# Designing a minibinder against a Methanobacteriales histidine kinase

Histidine kinase target: MLVKEIMNKNIYSIDSSQTIHEALHEMYNHGVERLFIFDKKENPIGVISYKDILLLVGSDETMLDINIVKVSDIMTENVNTIDANDSIQDASNLMLRAEISGLLVTEHEKNVGVITKTDICRIVSISTIIPK

Starting binder: SPESPRQQLRDFLVAFFDAQIRSLRDPDAIEYLKNFLENDVDDLLRRADPATREFINFLRRRAEDQLARLRQ

Predicted starting complex, target first:
């Protein structure tokens, strides 16, 4: 089964200069746990997740004002990608090895979707629930 | 707000967590909670400082309670 067969084709993004409050609001509104950051040429330059923001709870109080702290202050700048024609096993192995739960999907050097552990688990769950 | 920035962040993260689960149909909510408990908690605990670990353990307990209610 290929990544492109189960990936979400909607890629939700945010500008690195926006606040982490705005990032949480965007995640909430779209029902996603991560947002990607792109440059003007659509190259991925970062990713920010609900988990990244959760991990701030124990931080110094200067990092806790979600209306001031910017996406660029906490985003992960190494964006992991997978090819749309790679297998879901390859995507799962990459997520395990890199200790991440979501990948940006590329095809022909274009950003075409997002695949997550939840997307793969959902497919396994559907396969076991649908007897025919 | 009269609450500390840390408490405000904790409250927002709990509201986000609850809203994600509430937005799902029960079978999907069960799968979400199982994945959180089986995979995400350990990942977060490995990466967290001591104060953040307390919050993660709070969310773990909350997830366990929600999962138990869904299985009734």
């Amino acid at each position: 089964m290929l990544v492109k067969e189960i990936m979400n084709k909607n890629i939700y993004s945010i500008d690195s200069s926006q606040t982490i409050h705005e990032a949480l609001h965007e995640m909430y509104n779209h029902g996603v746990e991560r947002l990607f950051i792109f440059d003007k040429k659509e190259n991925p330059i970062g990713v920010i997740s609900y988990k990244d923001i959760l991990l701030l709870v124990g931080s110094d109080e200067t990092m806790l004002d979600i209306n001031i702290v910017k996406v660029s202050d906490i985003m992960t700048e190494n964006v992991n990608t997978i090819d749309a024609n790679d297998s879901i096993q390859d995507a799962s192995n990459l997520m395990l090895r890199a200790e991440i739960s979501g990948l940006l999907v590329t095809e022909h050097e274009k950003n075409v979707g997002v695949i997550t552990k939840t997307d793969i688990c959902r497919i396994v769950s559907i396969s076991t629930i649908i007897p025919k | 707000s009269p609450e500390s920035p840390r408490q405000q962040l904790r409250d927002f993260l709990v509201a986000f967590f609850d809203a994600q689960i509430r937005s799902l149909r029960d079978p999907d909510a069960i799968e979400y909670l199982k994945n959180f408990l089986e995979n995400d908690v350990d990942d977060l605990l490995r990466r967290a400082d001591p104060a953040t670990r307390e919050f993660i353990n709070f969310l773990r307990r909350r997830a366990e309670d929600q999962l138990a209610r869904l299985r009734q």

All structures and changes in binding described here were computed, not measured.

## The hydrophobic face and its rim

The first variant was Phe12Ile/Tyr32Arg/Phe55His, with one mutation in each binder helix. Phe12 had rested against target His21 and Leu24, Tyr32 had hydrogen-bonded to target Glu33, and Phe55 had covered target Leu54 and Val57. The variant was predicted to bind far worse than the starting binder, which remained the working design. It could not be placed reliably on the target, so the cost of each lost ring was unclear.

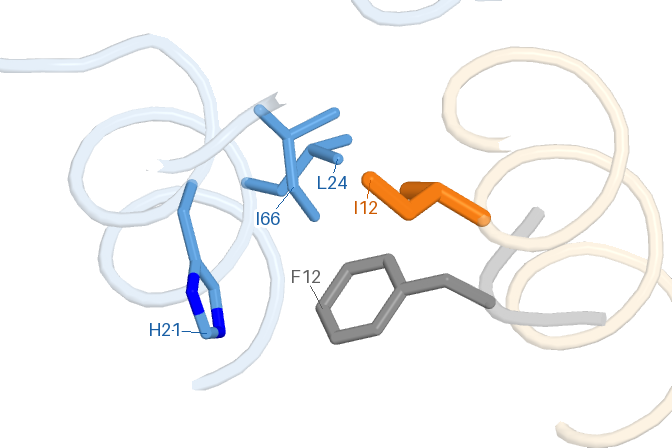
Phe12Ile overlaid on the earlier pose, with the old side chain gray, the new one orange, and target His21, Leu24 and Ile66 blue. These views use one predicted model apiece and draw its polar contacts as dashes; the discussion ignores those that don't recur across predictions.

In Gln20Asn/Leu44Trp/Thr52Lys, the original Gln20 had touched target Gly31, and Leu44 had lain against target Lys51, Leu54 and Leu55. Thr52 had shared those leucines and hydrogen-bonded to the backbone of target Gly58. The predicted effect was strongly negative. No dependable pose emerged, although tryptophan and lysine may have crowded the leucine patch.

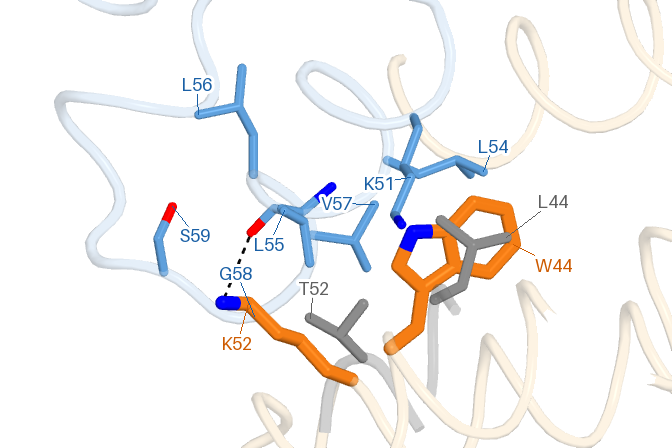
Thr52Lys and Leu44Trp beside target Lys51, Leu54, Leu55 and Gly58.

Pro5Lys/Phe12Ala/Asp28Val replaced a helix 1 proline touching target Leu64, the ring against target His21 and Leu24, and a helix 2 aspartate grazing target Arg122. The modelled interaction got stronger, and this variant became the working design. Lys5 kept the proline's contact and added a salt bridge to target Asp65, while Ala12 made little contact and Val28 none that persisted. Binder Leu13 now reached target Leu24, and binder Phe17 met target Tyr50. Either the charge pair or the repacking could have helped.

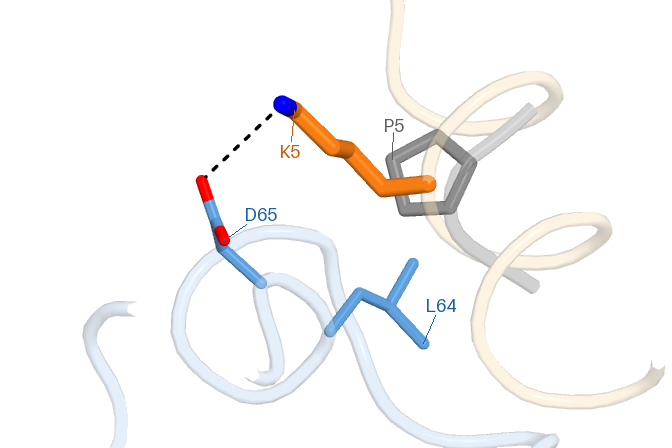
Pro5Lys beside target Leu64 and Asp65.

## Along helix 1 and its neighbours

Gln8His/Leu13Phe altered a glutamine that skimmed target Ile66 and a leucine seated against target Leu24 and Leu54. This was a much poorer predicted binder. His8 settled against target Ile66 and Phe13 added target Tyr50, but binder Phe17 lost that tyrosine and binder Lys5 lost its salt bridge. The larger side chains may have gained contacts at their neighbours' expense.

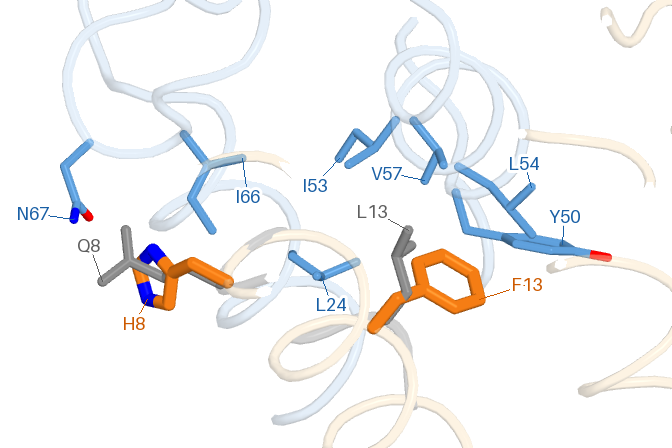
Leu13Phe and Gln8His with target Leu24, Tyr50, Leu54 and Ile66.

Leu9Phe/Phe16Ser/Phe17Trp redistributed bulk along helix 1. Leu9 had touched target Leu56, Val57 and Ile66, while Phe16 had spanned target Leu24, Met27, Tyr28 and Tyr50, sharing the last with Phe17. Predicted binding was about the same, and the working design was retained. Ser16 and Trp17 touched only target Tyr50, but Phe9 extended to target Leu24 and Ile53, perhaps offsetting the ring lost at position 16.

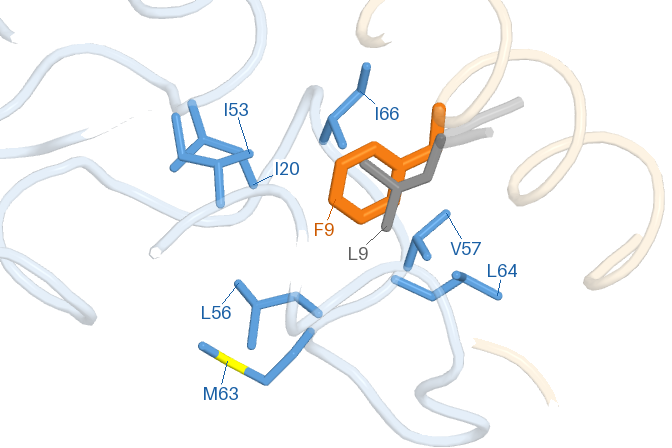
Leu9Phe among target Ile53, Leu56, Val57 and Ile66.

Before Ala12Leu/Phe17Met/Tyr32His, Ala12 had only brushed target Leu24 and Ile66, Phe17 had leaned on target Tyr50, and Tyr32 had bonded to target Glu33. The modelled interaction got weaker. Leu12 reached target His21 and Ile66, but Met17 scarcely met the tyrosine and the shorter His32 lost the hydrogen bond. Those losses plausibly outweighed any benefit from refilling position 12.

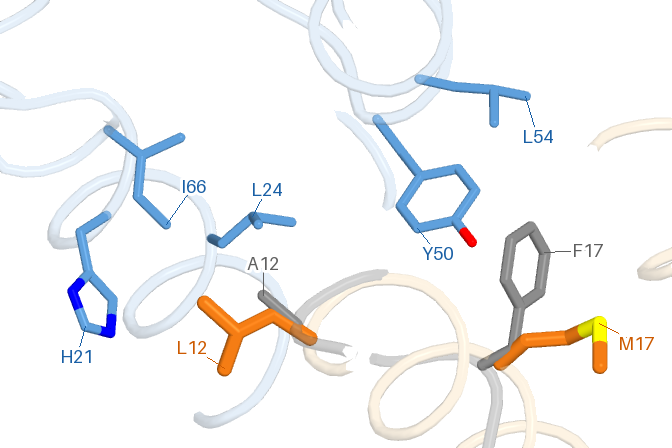
Ala12Leu and Phe17Met with target His21, Leu24, Tyr50 and Ile66.

Leu9Phe/Arg10Met/Leu44Ser changed two helix 1 residues adjoining target Val57, along with the helix 2 leucine on target Lys51, Leu54 and Leu55. It was predicted to bind much worse. Phe9 and Met10 both kept the valine contact, whereas Ser44 hardly reached the target. Because Leu9Phe had appeared in a neutral variant, lost hydrophobic packing at position 44 seemed a likelier cause, though removing the Arg10 charge could also have mattered.

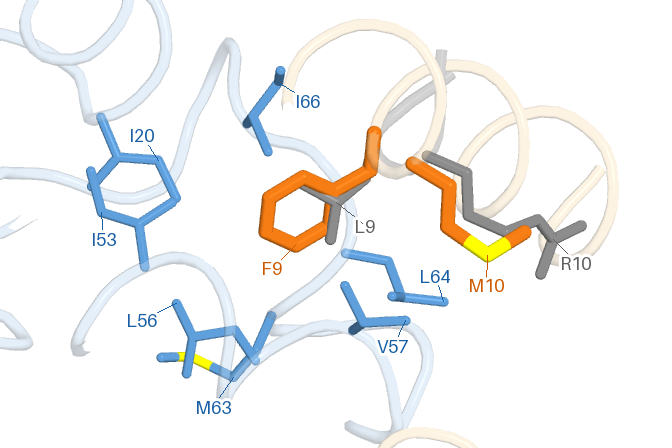
Leu9Phe and Arg10Met near target Ile53, Leu56, Val57 and Ile66.

Pro2Asp/Ala48Val involved a proline against target Glu61 and a loop alanine in faint contact with target Leu55. A large negative effect was predicted. Val48 remained peripheral, but Asp2 put a negative charge beside the glutamate, suggesting repulsion. Farther away, binder Tyr32 and Asp40 lost their hydrogen bonds to the target.

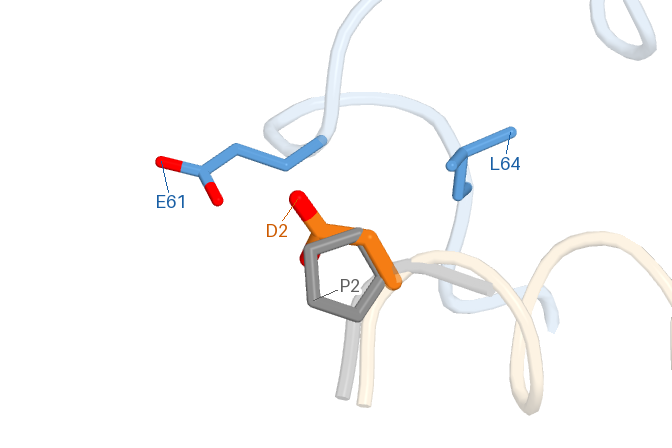
Pro2Asp beside target Glu61 and Leu64.

## Around target Leu54 and Val57

Phe17Trp/Phe55Arg exchanged the helix 1 ring on target Tyr50 and the helix 3 ring on target Leu54 and Val57. The modelled interaction became far weaker, with no trustworthy placement of the binder. Trp17 had been tolerated in another combination, so suspicion fell on Arg55, which introduced a charge where a ring had covered nonpolar side chains.

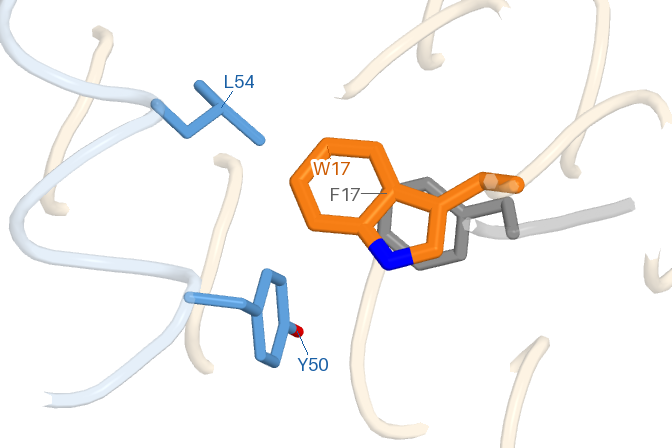
Phe17Trp overlaid on the earlier pose, near target Tyr50 and Leu54.

In Gln20Arg/Asp49Asn, Gln20 had touched target Gly31 and bonded to the backbone of target Val32, while the loop residue Asp49 had rested on target Gly58. Predicted binding hardly changed, and neither mutation was kept. Arg20 formed a salt bridge with target Glu33, and each new side chain bonded to the backbone of its neighbouring target glycine. Such polar contacts may only have repaid the cost of displacing water.

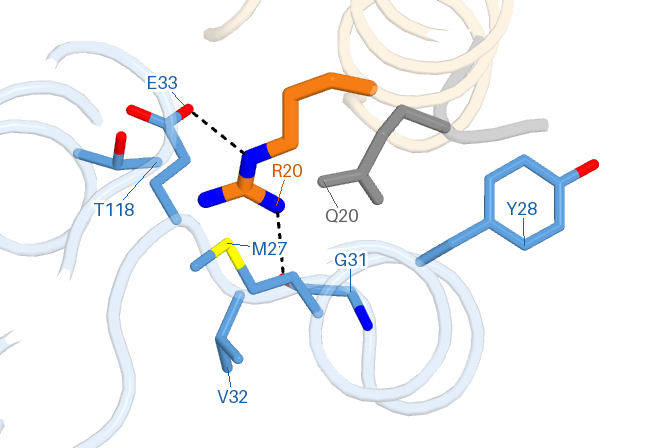
Gln20Arg near target Gly31, Val32 and Glu33.

Leu13Arg/Leu59Phe replaced one leucine lying against target Leu24 and Leu54 and another, in helix 3, that just reached target Leu54. The result was a far poorer predicted binder. Its pose was uncertain, but burying a charge at position 13 offered a plausible explanation.

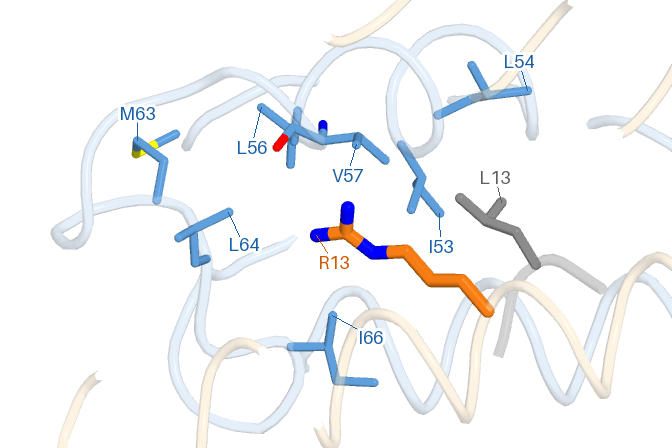
Leu13Arg overlaid on the earlier pose, near target Ile53, Leu54 and Val57.

Arg6Met/Tyr32His/Phe55Trp again touched all three helices. Arg6 had hydrogen-bonded to the backbone of target Val57 and Ser59, Tyr32 had bonded to target Glu33, and Phe55 had covered target Leu54 and Val57. The predicted effect was sharply negative, and no reliable complex was obtained. Methionine cannot donate arginine's hydrogen bonds, but either ring substitution could also have contributed.

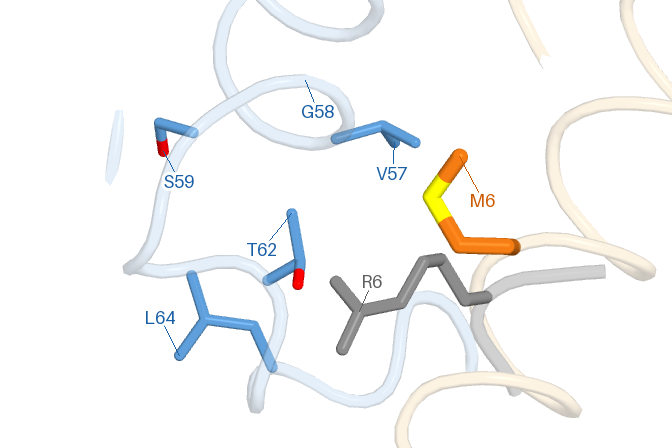
Arg6Met beside target Val57, Gly58, Ser59 and Leu64.

Arg10His/Leu44Phe put rings in place of the arginine on target Val57 and the leucine on target Lys51, Leu54 and Leu55. This variant was predicted to bind far worse. His10 kept its contact, but Phe44 missed target Leu54, and binder Arg6 lost its bond to target Ser59. Together with the tryptophan and serine variants, this suggested that position 44 depended on leucine's shape, although position 10 had now changed in two of those three variants.

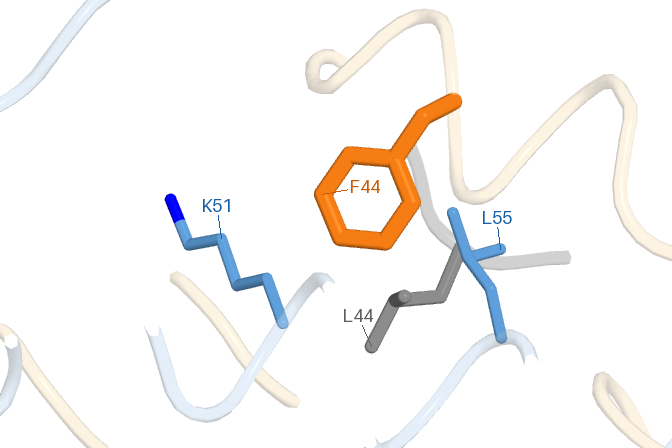
Leu44Phe near target Lys51 and Leu55, with the old binder overlaid on the new pose.

Phe36Leu/Phe55Met removed a helix 2 ring that grazed target Tyr50 and the ring over target Leu54 and Val57. The modelled interaction got much weaker, leaving no convincing pose. Every variant replacing Phe55 had now ended this way, which pointed to a close fit for phenylalanine, though it was never mutated alone.

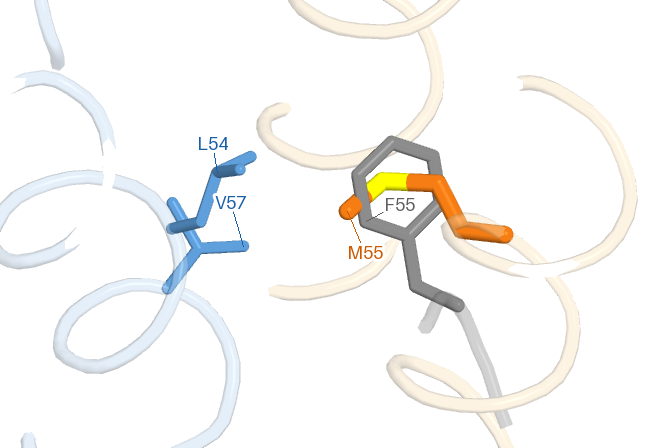
Phe55Met beside target Leu54 and Val57.

Ala51Val/Ile56Leu altered two helix 3 residues, an alanine just within reach of target Val57 and Gly58 and an isoleucine on target Leu54. The predicted effect was roughly neutral, so the working design stood. Val51 made fuller contact with the alanine's neighbours and Leu56 stayed on target Leu54, suggesting room for modest hydrophobic substitutions.

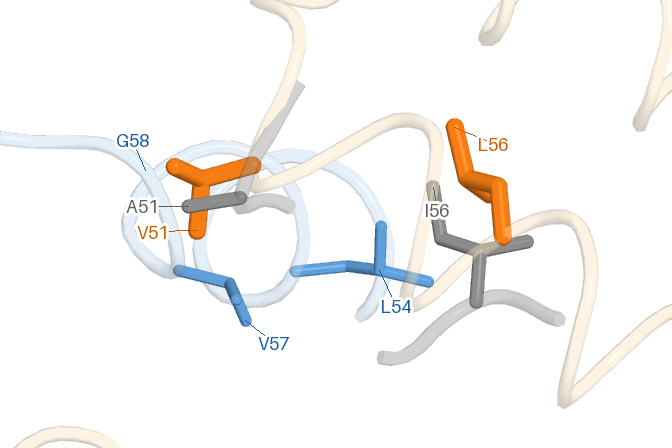
Ala51Val and Ile56Leu with target Leu54, Val57 and Gly58.

## The edge near target Glu33 and Thr118

Gln20Tyr/Asn35Asp changed the glutamine beside target Gly31 and Val32 and a helix 2 asparagine that lightly touched target Thr118. The variant was predicted to bind better and became the working design. Tyr20 lay along target Gly31, Val32 and Glu33 and hydrogen-bonded to target Thr118, while Asp35 formed a salt bridge with target Lys117. A ring tipped with a hydroxyl may have suited this loop better than asparagine or arginine, but its contribution could not be separated from the new charge pair.

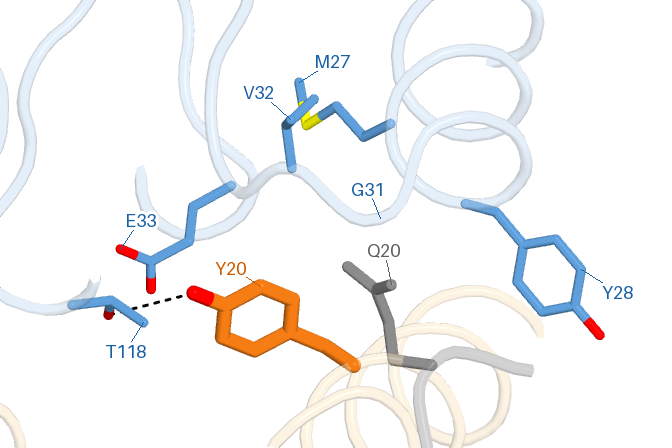
Gln20Tyr with target Gly31, Val32, Glu33 and Thr118.

## The interface as a whole

The best design carried Pro5Lys/Phe12Ala/Gln20Tyr/Asp28Val/Asn35Asp. It was predicted to bind far better than the starting binder, and its interface was modelled with confidence.

Final binder: SPESKRQQLRDALVAFFDAYIRSLRDPVAIEYLKDFLENDVDDLLRRADPATREFINFLRRRAEDQLARLRQ

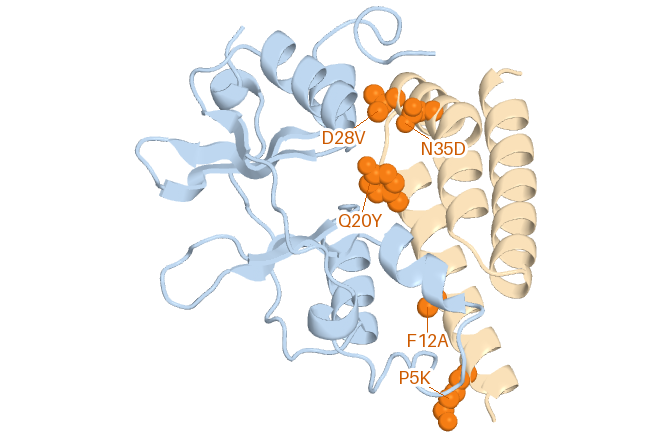
The final complex, with the target pale blue, the binder pale orange and the mutated side chains as orange spheres.

The predictions favored a closely fitted hydrophobic centre, with binder Leu13, Leu44 and Phe55 gathered around target Leu54. Binder positions 9, 17, 51 and 56 appeared to accept some other nonpolar side chains, and binder Phe16, despite its broad contact, was replaceable in one combination. Around this centre, the better predicted binders kept Arg6 bonded to the target backbone, Arg10 on target Val57, Tyr32 at target Glu33 and Thr52 at target Gly58.

Predicted gains came mainly at the edges, from mutations made in groups. One group combined lysine at binder position 5, near target Asp65, with alanine at 12 and valine at 28, although the lysine's salt bridge was not evident in the final model. The other paired tyrosine at 20 with an acid at 35 facing target Lys117. The predictions disfavored variants that put charge into the hydrophobic centre, reshaped binder positions 13, 44 or 55, or set an acid beside target Glu61. Extra contacts alone did not ensure stronger predicted binding, which improved only when the central side chains were preserved.